The target is a helix-turn-helix transcriptional regulator from the Bacillus cereus group, possibly just one domain of it.

Target sequence: MNLLDINILRLPLNKQLVIKRLLSEDSQTFVAEKLNTSQNTISLFESGKAGIPDKSYAELIRYLYSDGTGESDAK

Starting nanobody, numbered sequentially: QVQLQESGGGLVQAGGSLRLSCAKSGRTSRILTHGWFRQAPGKEREFVAAIIEVVDVTNYADSVKGRFTILRDKGMNTAYLQMNSLEPEDTAVYYCAAQKIFRGGKPVETFWGQGTQVTVSS

Here is the predicted structure of the unmutated complex.
Amino acid sequence: MNLLDINILRLPLNKQLVIKRLLSEDSQTFVAEKLNTSQNTISLFESGKAGIPDKSYAELIRYLYSDGTGESDAK
Amino acid sequence: QVQLQESGGGLVQAGGSLRLSCAKSGRTSRILTHGWFRQAPGKEREFVAAIIEVVDVTNYADSVKGRFTILRDKGMNTAYLQMNSLEPEDTAVYYCAAQKIFRGGKPVETFWGQGTQVTVSS
Repeated sequence: MNLLDINILRLPLNKQLVIKRLLSEDSQTFVAEKLNTSQNTISLFESGKAGIPDKSYAELIRYLYSDGTGESDAK
Repeated sequence: QVQLQESGGGLVQAGGSLRLSCAKSGRTSRILTHGWFRQAPGKEREFVAAIIEVVDVTNYADSVKGRFTILRDKGMNTAYLQMNSLEPEDTAVYYCAAQKIFRGGKPVETFWGQGTQVTVSS
């Protein structure tokens, strides 16, 4: 998604997560459950204070990018 | 129902400065990005600057980088464009823009202001 000539995909993953979560109206708690981690971990990651656990990276990528083909079919 | 109101345009001498303001009103929830565009007579509207406020990310057109700065007021959801070292080539109507997304990730909606004239004389 290109918001007024800003390329979201070039941003650090923590900033991409903030944007995607807010667009999806998901809470940090919901994302934490999806990523098999705690809400506090998500909060620290989004603010740039800590990284995400290695075990959660695959689910982070799926959360960020897995719906690239279905953006118009929300029902 | 988002209304954008620009202010701060006017006539200024080359080398001078102006600060444009963009106030949002109406239903402003889910606005993610503010930006500025400009259109000179006989030319297409061109990108000037944008900010994604929630992550504090900015982007500038090469022609204004180093001279123009997007500013924001921490207690107010108002975007500003500080324009320094103005040149006659900066003469244009300046438009504020904002992008909103609907619930569930539906299409991005872009809102535009009416424009404010900036005239830089030599």

All structures and binding outcomes here are computational predictions, and none has been measured.

Round 1 tries A50K, and predicted binding is sharply reduced. Ala50, in the nanobody's CDR2, rests against the target's Leu4 and Ile6. With lysine, the complex cannot be modelled reliably. A long, charged side chain is probably a poor fit beside these hydrophobic residues.

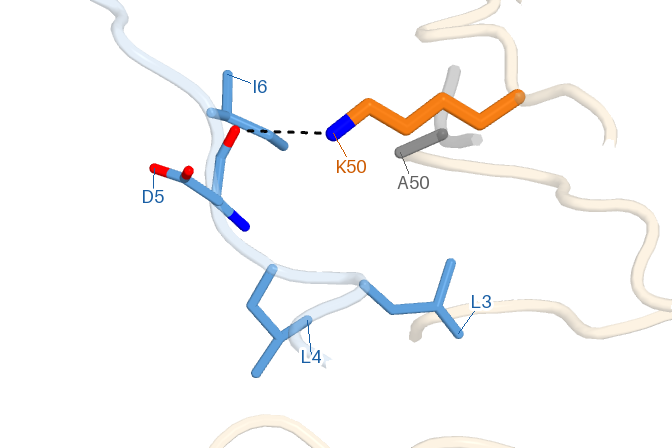
A50K beside target Leu3, Leu4, Asp5 and Ile6, with the old side chain gray, the new one orange and target residues blue. Throughout, dashed lines are the polar contacts of just the one model drawn; the discussion ignores those that don't recur across predictions.

In round 2, G35L ranks lower than the starting design. Gly35 in CDR1 only grazes target Leu4, and the leucine variant has no dependable binding pose. What looks like a gap to fill may be space that Leu4 needs.

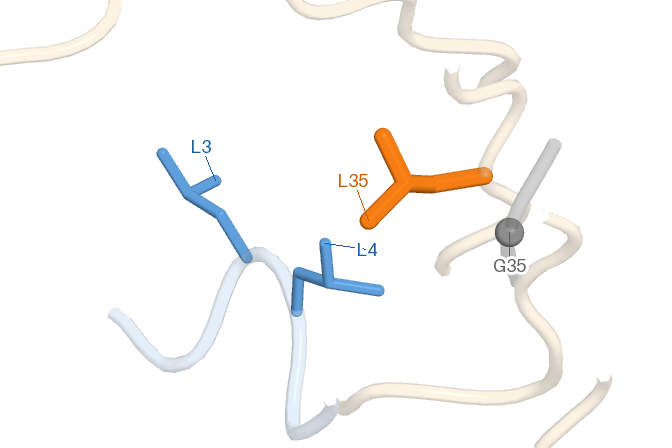
G35L near target Leu3 and Leu4.

Round 3 pairs V55Y/G105L, for a large predicted loss. Val55 in CDR2 nestles against the target's helical Lys15, Val18 and Ile19, and its backbone hydrogen-bonds to Lys15. Gly105 in CDR3 has no lasting target contact. The variant's placement is uncertain, and although tyrosine may crowd the helix, either mutation could be responsible.

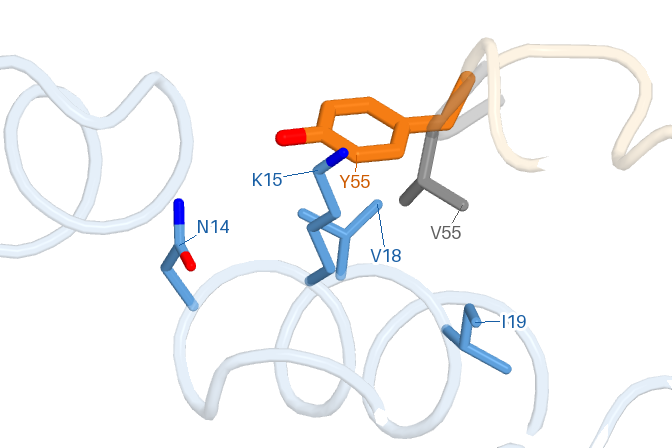
V55Y, laid onto the earlier design's pose, with target Asn14, Lys15, Val18 and Ile19.

With V54A/P107R in round 4, predicted affinity increases, and both mutations enter the running best. In CDR2, Val54 leaned on target Leu22, whereas alanine just brushes Val18 and Leu22. Neither proline nor arginine at CDR3 position 107 steadily engages the target, and the nanobody's Ala97 loses touch with target Leu4. These contacts don't explain the gain.

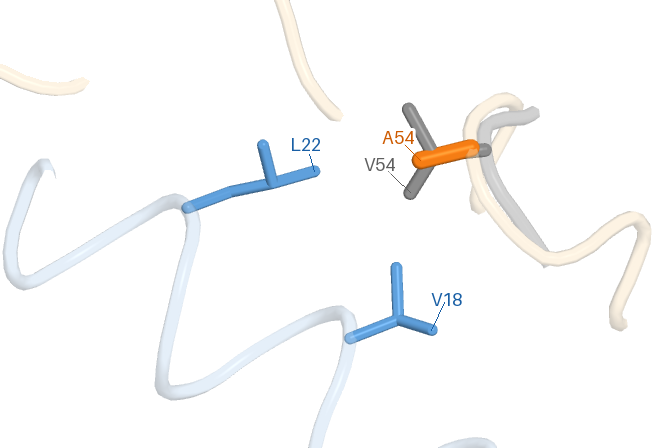
V54A beside target Val18 and Leu22.

Round 5 brings T33S/I51L, and predicted binding is essentially unchanged, so neither is kept. At CDR1 position 33, serine retains threonine's contact with target Leu4 but gives up Leu3. CDR2 position 51 skims target Ile6 either way. The nanobody's Val57 now reaches Ile6 and its Gly104 backbone hydrogen-bonds to target Glu25, perhaps offsetting the lost contact.

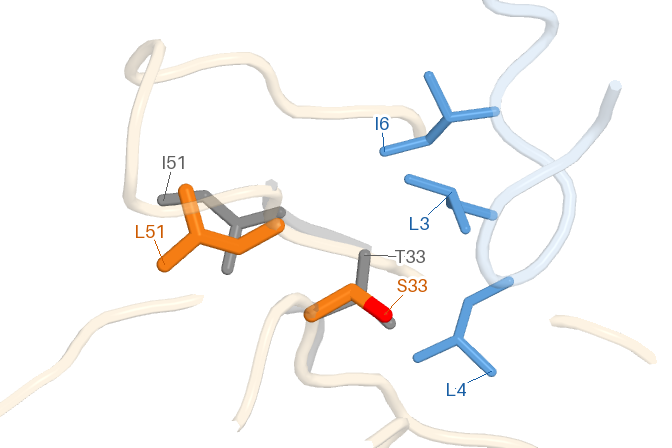
T33S/I51L with target Leu3, Leu4 and Ile6.

T33Y/G35L, in round 6, is far inferior by the score. Thr33 sits against target Leu3 and Leu4, with Gly35 at the edge of Leu4, and enlarging both leaves no trustworthy model of the complex. Crowding is plausible, but G35L already ranked lower alone, so tyrosine's share is unclear.

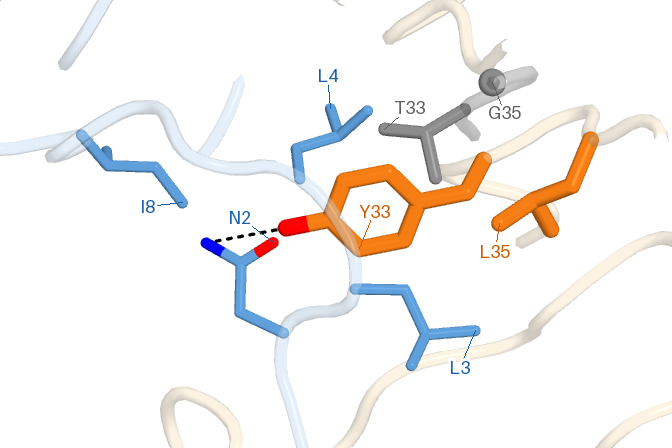
T33Y/G35L near target Asn2, Leu3, Leu4 and Ile8.

Round 7 introduces F102I/V108T, a predicted gain that joins the running best. Neither CDR3 position had a steady contact before. Now Ile102 lightly touches target Glu25, and Thr108 does the same with Leu23.

Their neighbours do more: Ile101 meets target Leu22, the Gly104 backbone hydrogen-bonds to Glu25, and Lys106 forms a salt bridge with Asp67. The pair may help by reseating CDR3, though neither mutation can be credited alone.

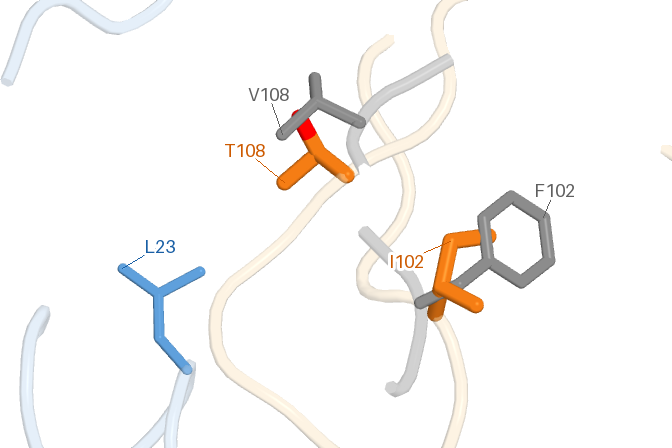
F102I/V108T with target Leu23.

For R30Y/A97V in round 8, predicted affinity decreases. Arg30 in CDR1 began with a salt bridge to target Glu25, but by now it only grazes that residue, as does tyrosine. Ala97 in CDR3 is back against target Leu4, and valine keeps that contact. The cost may lie elsewhere, as the nanobody's Leu32, Phe37 and Lys106 lose hold of target Leu3, Leu4 and Asp67, respectively.

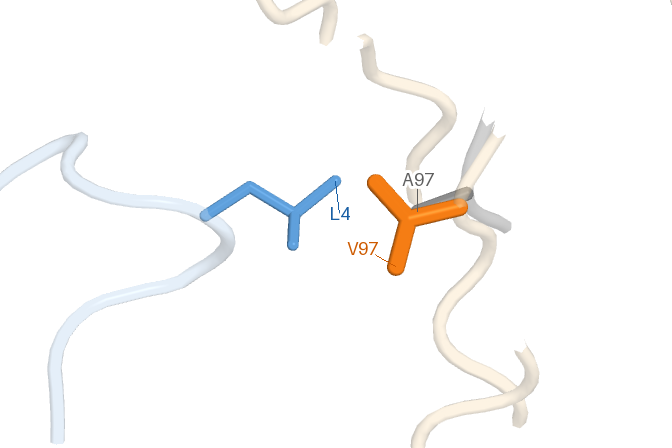
A97V beside target Leu4.

Round 9 tests G35R, which ranks far below the running best. Glycine's light touch on target Leu4 gives way to a complex too uncertain to interpret. Both a hydrophobic and a charged replacement have now ranked lower, suggesting that space is the constraint.

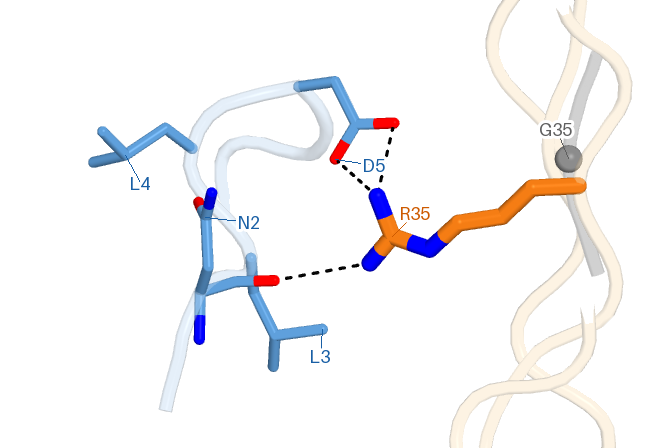
G35R near target Asn2, Leu3, Leu4 and Asp5.

In round 10, I51V ranks about level with the running best and is not kept. Both side chains make only glancing contact with target Ile6, which may explain the tolerance. The backbone hydrogen bond from the nanobody's Val55 to target Lys15 disappears at no evident cost.

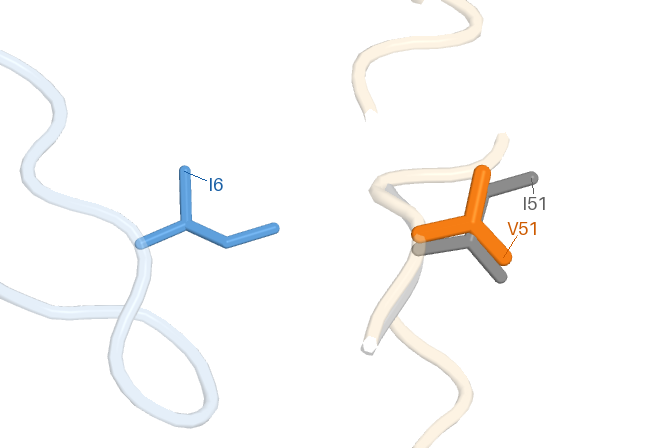
I51V beside target Ile6.

Round 11 makes the single mutation V55L, and predicted affinity decreases steeply. Valine fits against target Lys15, Val18 and Ile19, while leucine yields no convincing pose. Leucine is also hydrophobic but is longer and branches farther from the backbone, so this patch appears selective for shape.

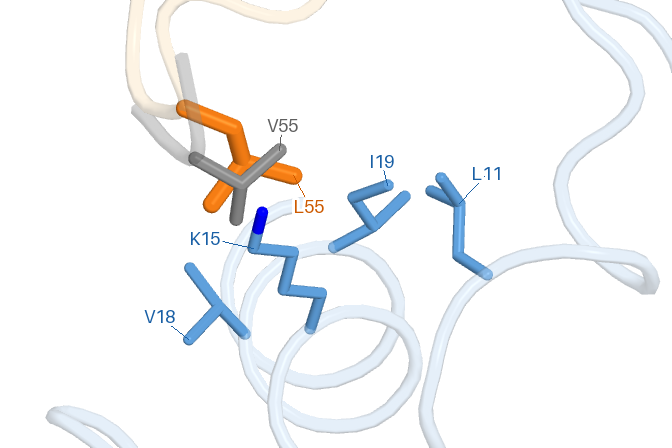
V55L with target Leu11, Lys15, Val18 and Ile19.

Q99D, in round 12, is superior by the score and is carried forward. Gln99 in CDR3 touched target Leu3 and Leu4 and hydrogen-bonded to the Leu4 backbone. Aspartate keeps the bond and the Leu4 contact but drops Leu3, while the nanobody's Asn59 loses its hydrogen bond to the target's Asp5 backbone. The shorter side chain might hold its bond with less flexibility, but the contacts alone don't account for the gain.

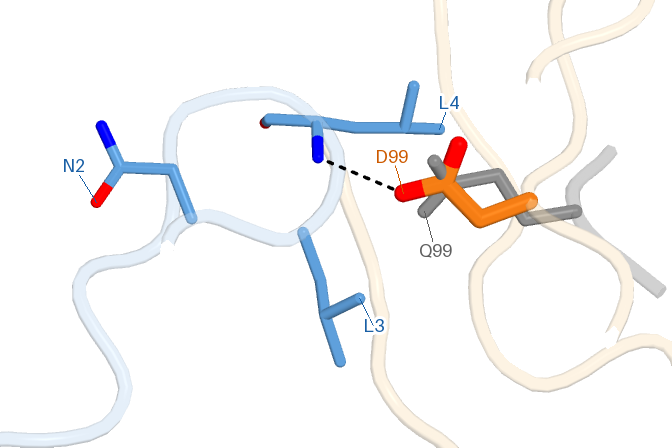
Q99D near target Asn2, Leu3 and Leu4.

Round 13 combines D99E/K106A, and predicted binding is reduced. Glutamate preserves the hydrogen bond to target Leu4 and regains Leu3, and the nanobody's Asn59 bonds to Asp5 again. Alanine at 106 touches target Leu23, but sacrifices lysine's Ser24 contact and Asp67 salt bridge. The nanobody's Phe47 also leaves Leu4, and its Gly104 stops bonding to Glu25. The missing salt bridge is a plausible cause, though it isn't tested alone.

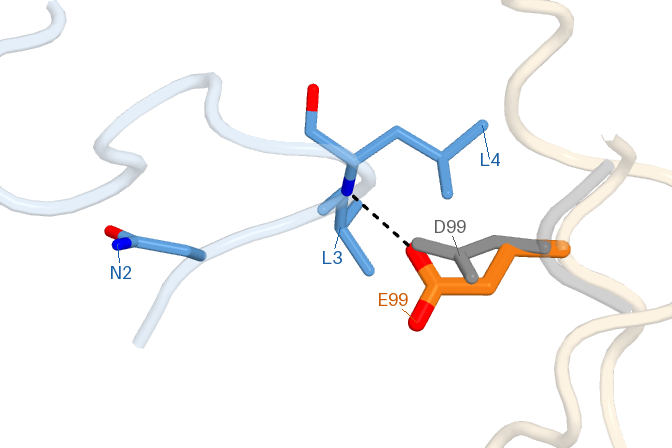
D99E near target Asn2, Leu3 and Leu4.

With V55T/A97G, round 14 ranks much lower. Threonine resembles valine in shape but brings a hydroxyl to the largely hydrophobic patch at target Lys15, Val18 and Ile19. Glycine removes the methyl group that meets target Leu4. Either could matter, and the modelled pose is too doubtful to show which contacts survive.

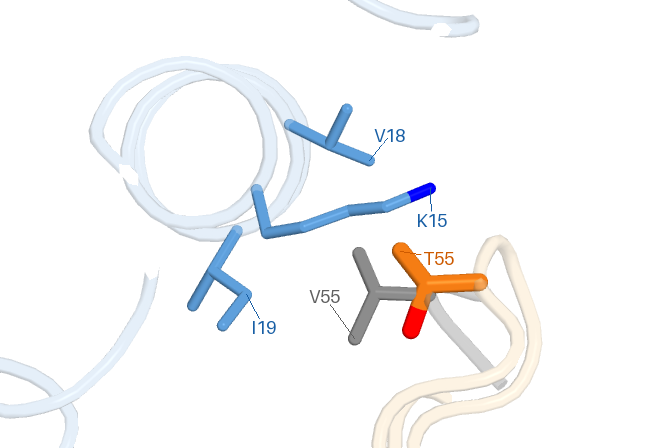
V55T with target Lys15, Val18 and Ile19.

Round 15 tries T108K, a large predicted loss. In the running best, Thr108 now lies against target Leu3, and lysine trades that for a hydrogen bond to the Asn2 backbone. The nanobody's Arg30 gains contact with target Glu25, but its Phe47 leaves Leu4, Ile101 leaves Leu22, and Gly104 loses its Glu25 bond. The long, charged side chain may unsettle CDR3 by more than the new bond repays.

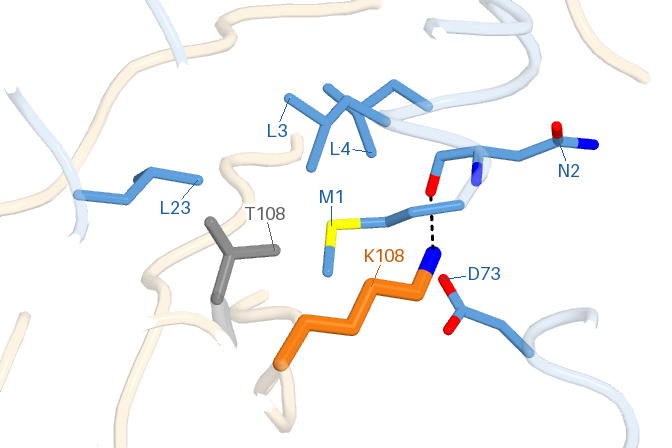
T108K with target Met1, Asn2, Leu3, Leu4, Leu23 and Asp73.

In round 16, D99F/K106V greatly reduces predicted binding. Phenylalanine covers target Leu3 and Leu4, but its ring cannot supply the hydrogen bond to Leu4. Valine at 106 has no steady contact, forfeiting target Ser24 and Asp67. The nanobody's Arg30 and Asn59 regain Glu25 and Asp5, while its Phe47 and Val57 lose Leu4 and Ile6. Added hydrophobic contact seems a poor exchange for the polar interactions removed.

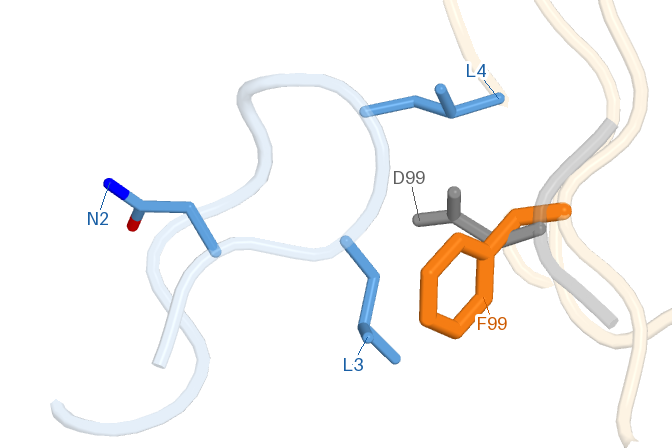
D99F near target Asn2, Leu3 and Leu4.

The overall best is the round 12 design, carrying V54A/Q99D/F102I/P107R/V108T. It ranks far higher than the start, and its predicted interface is moderately confident.

Final sequence: QVQLQESGGGLVQAGGSLRLSCAKSGRTSRILTHGWFRQAPGKEREFVAAIIEAVDVTNYADSVKGRFTILRDKGMNTAYLQMNSLEPEDTAVYYCAADKIIRGGKRTETFWGQGTQVTVSS

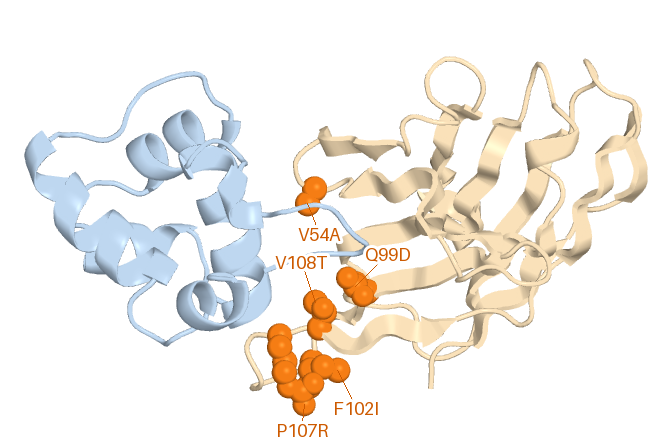
The final complex, with the target pale blue, the nanobody pale orange and the side chains that differ from the start as orange spheres.

The predictions favor a binder that cradles the target's N-terminal Leu3, Leu4 and Ile6 without crowding them. Hydrophobic Leu32, Ile52 and Val57, together with framework Phe37 and Phe47, line this region, while Thr33, Gly35, Ala50, Ala97 and Thr108 keep it compact. Against the target's helix, the models prefer valine at 55 for Lys15, Val18 and Ile19, with hydrophobic Ile101 covering Leu22 and Leu23.

The favored polar contacts come from CDR3: a short aspartate at 99 bonding to the target's Leu4 backbone, the Gly104 backbone reaching Glu25, and a positive lysine at 106 pairing with Asp67. Position 51 appears to tolerate similar hydrophobic residues. The predictions argue against bulk at 35, lysine at 50 or 108 and a larger residue at 55, and, less certainly because the mutations came in pairs, against giving up the hydrogen bond at 99 or the charge at 106.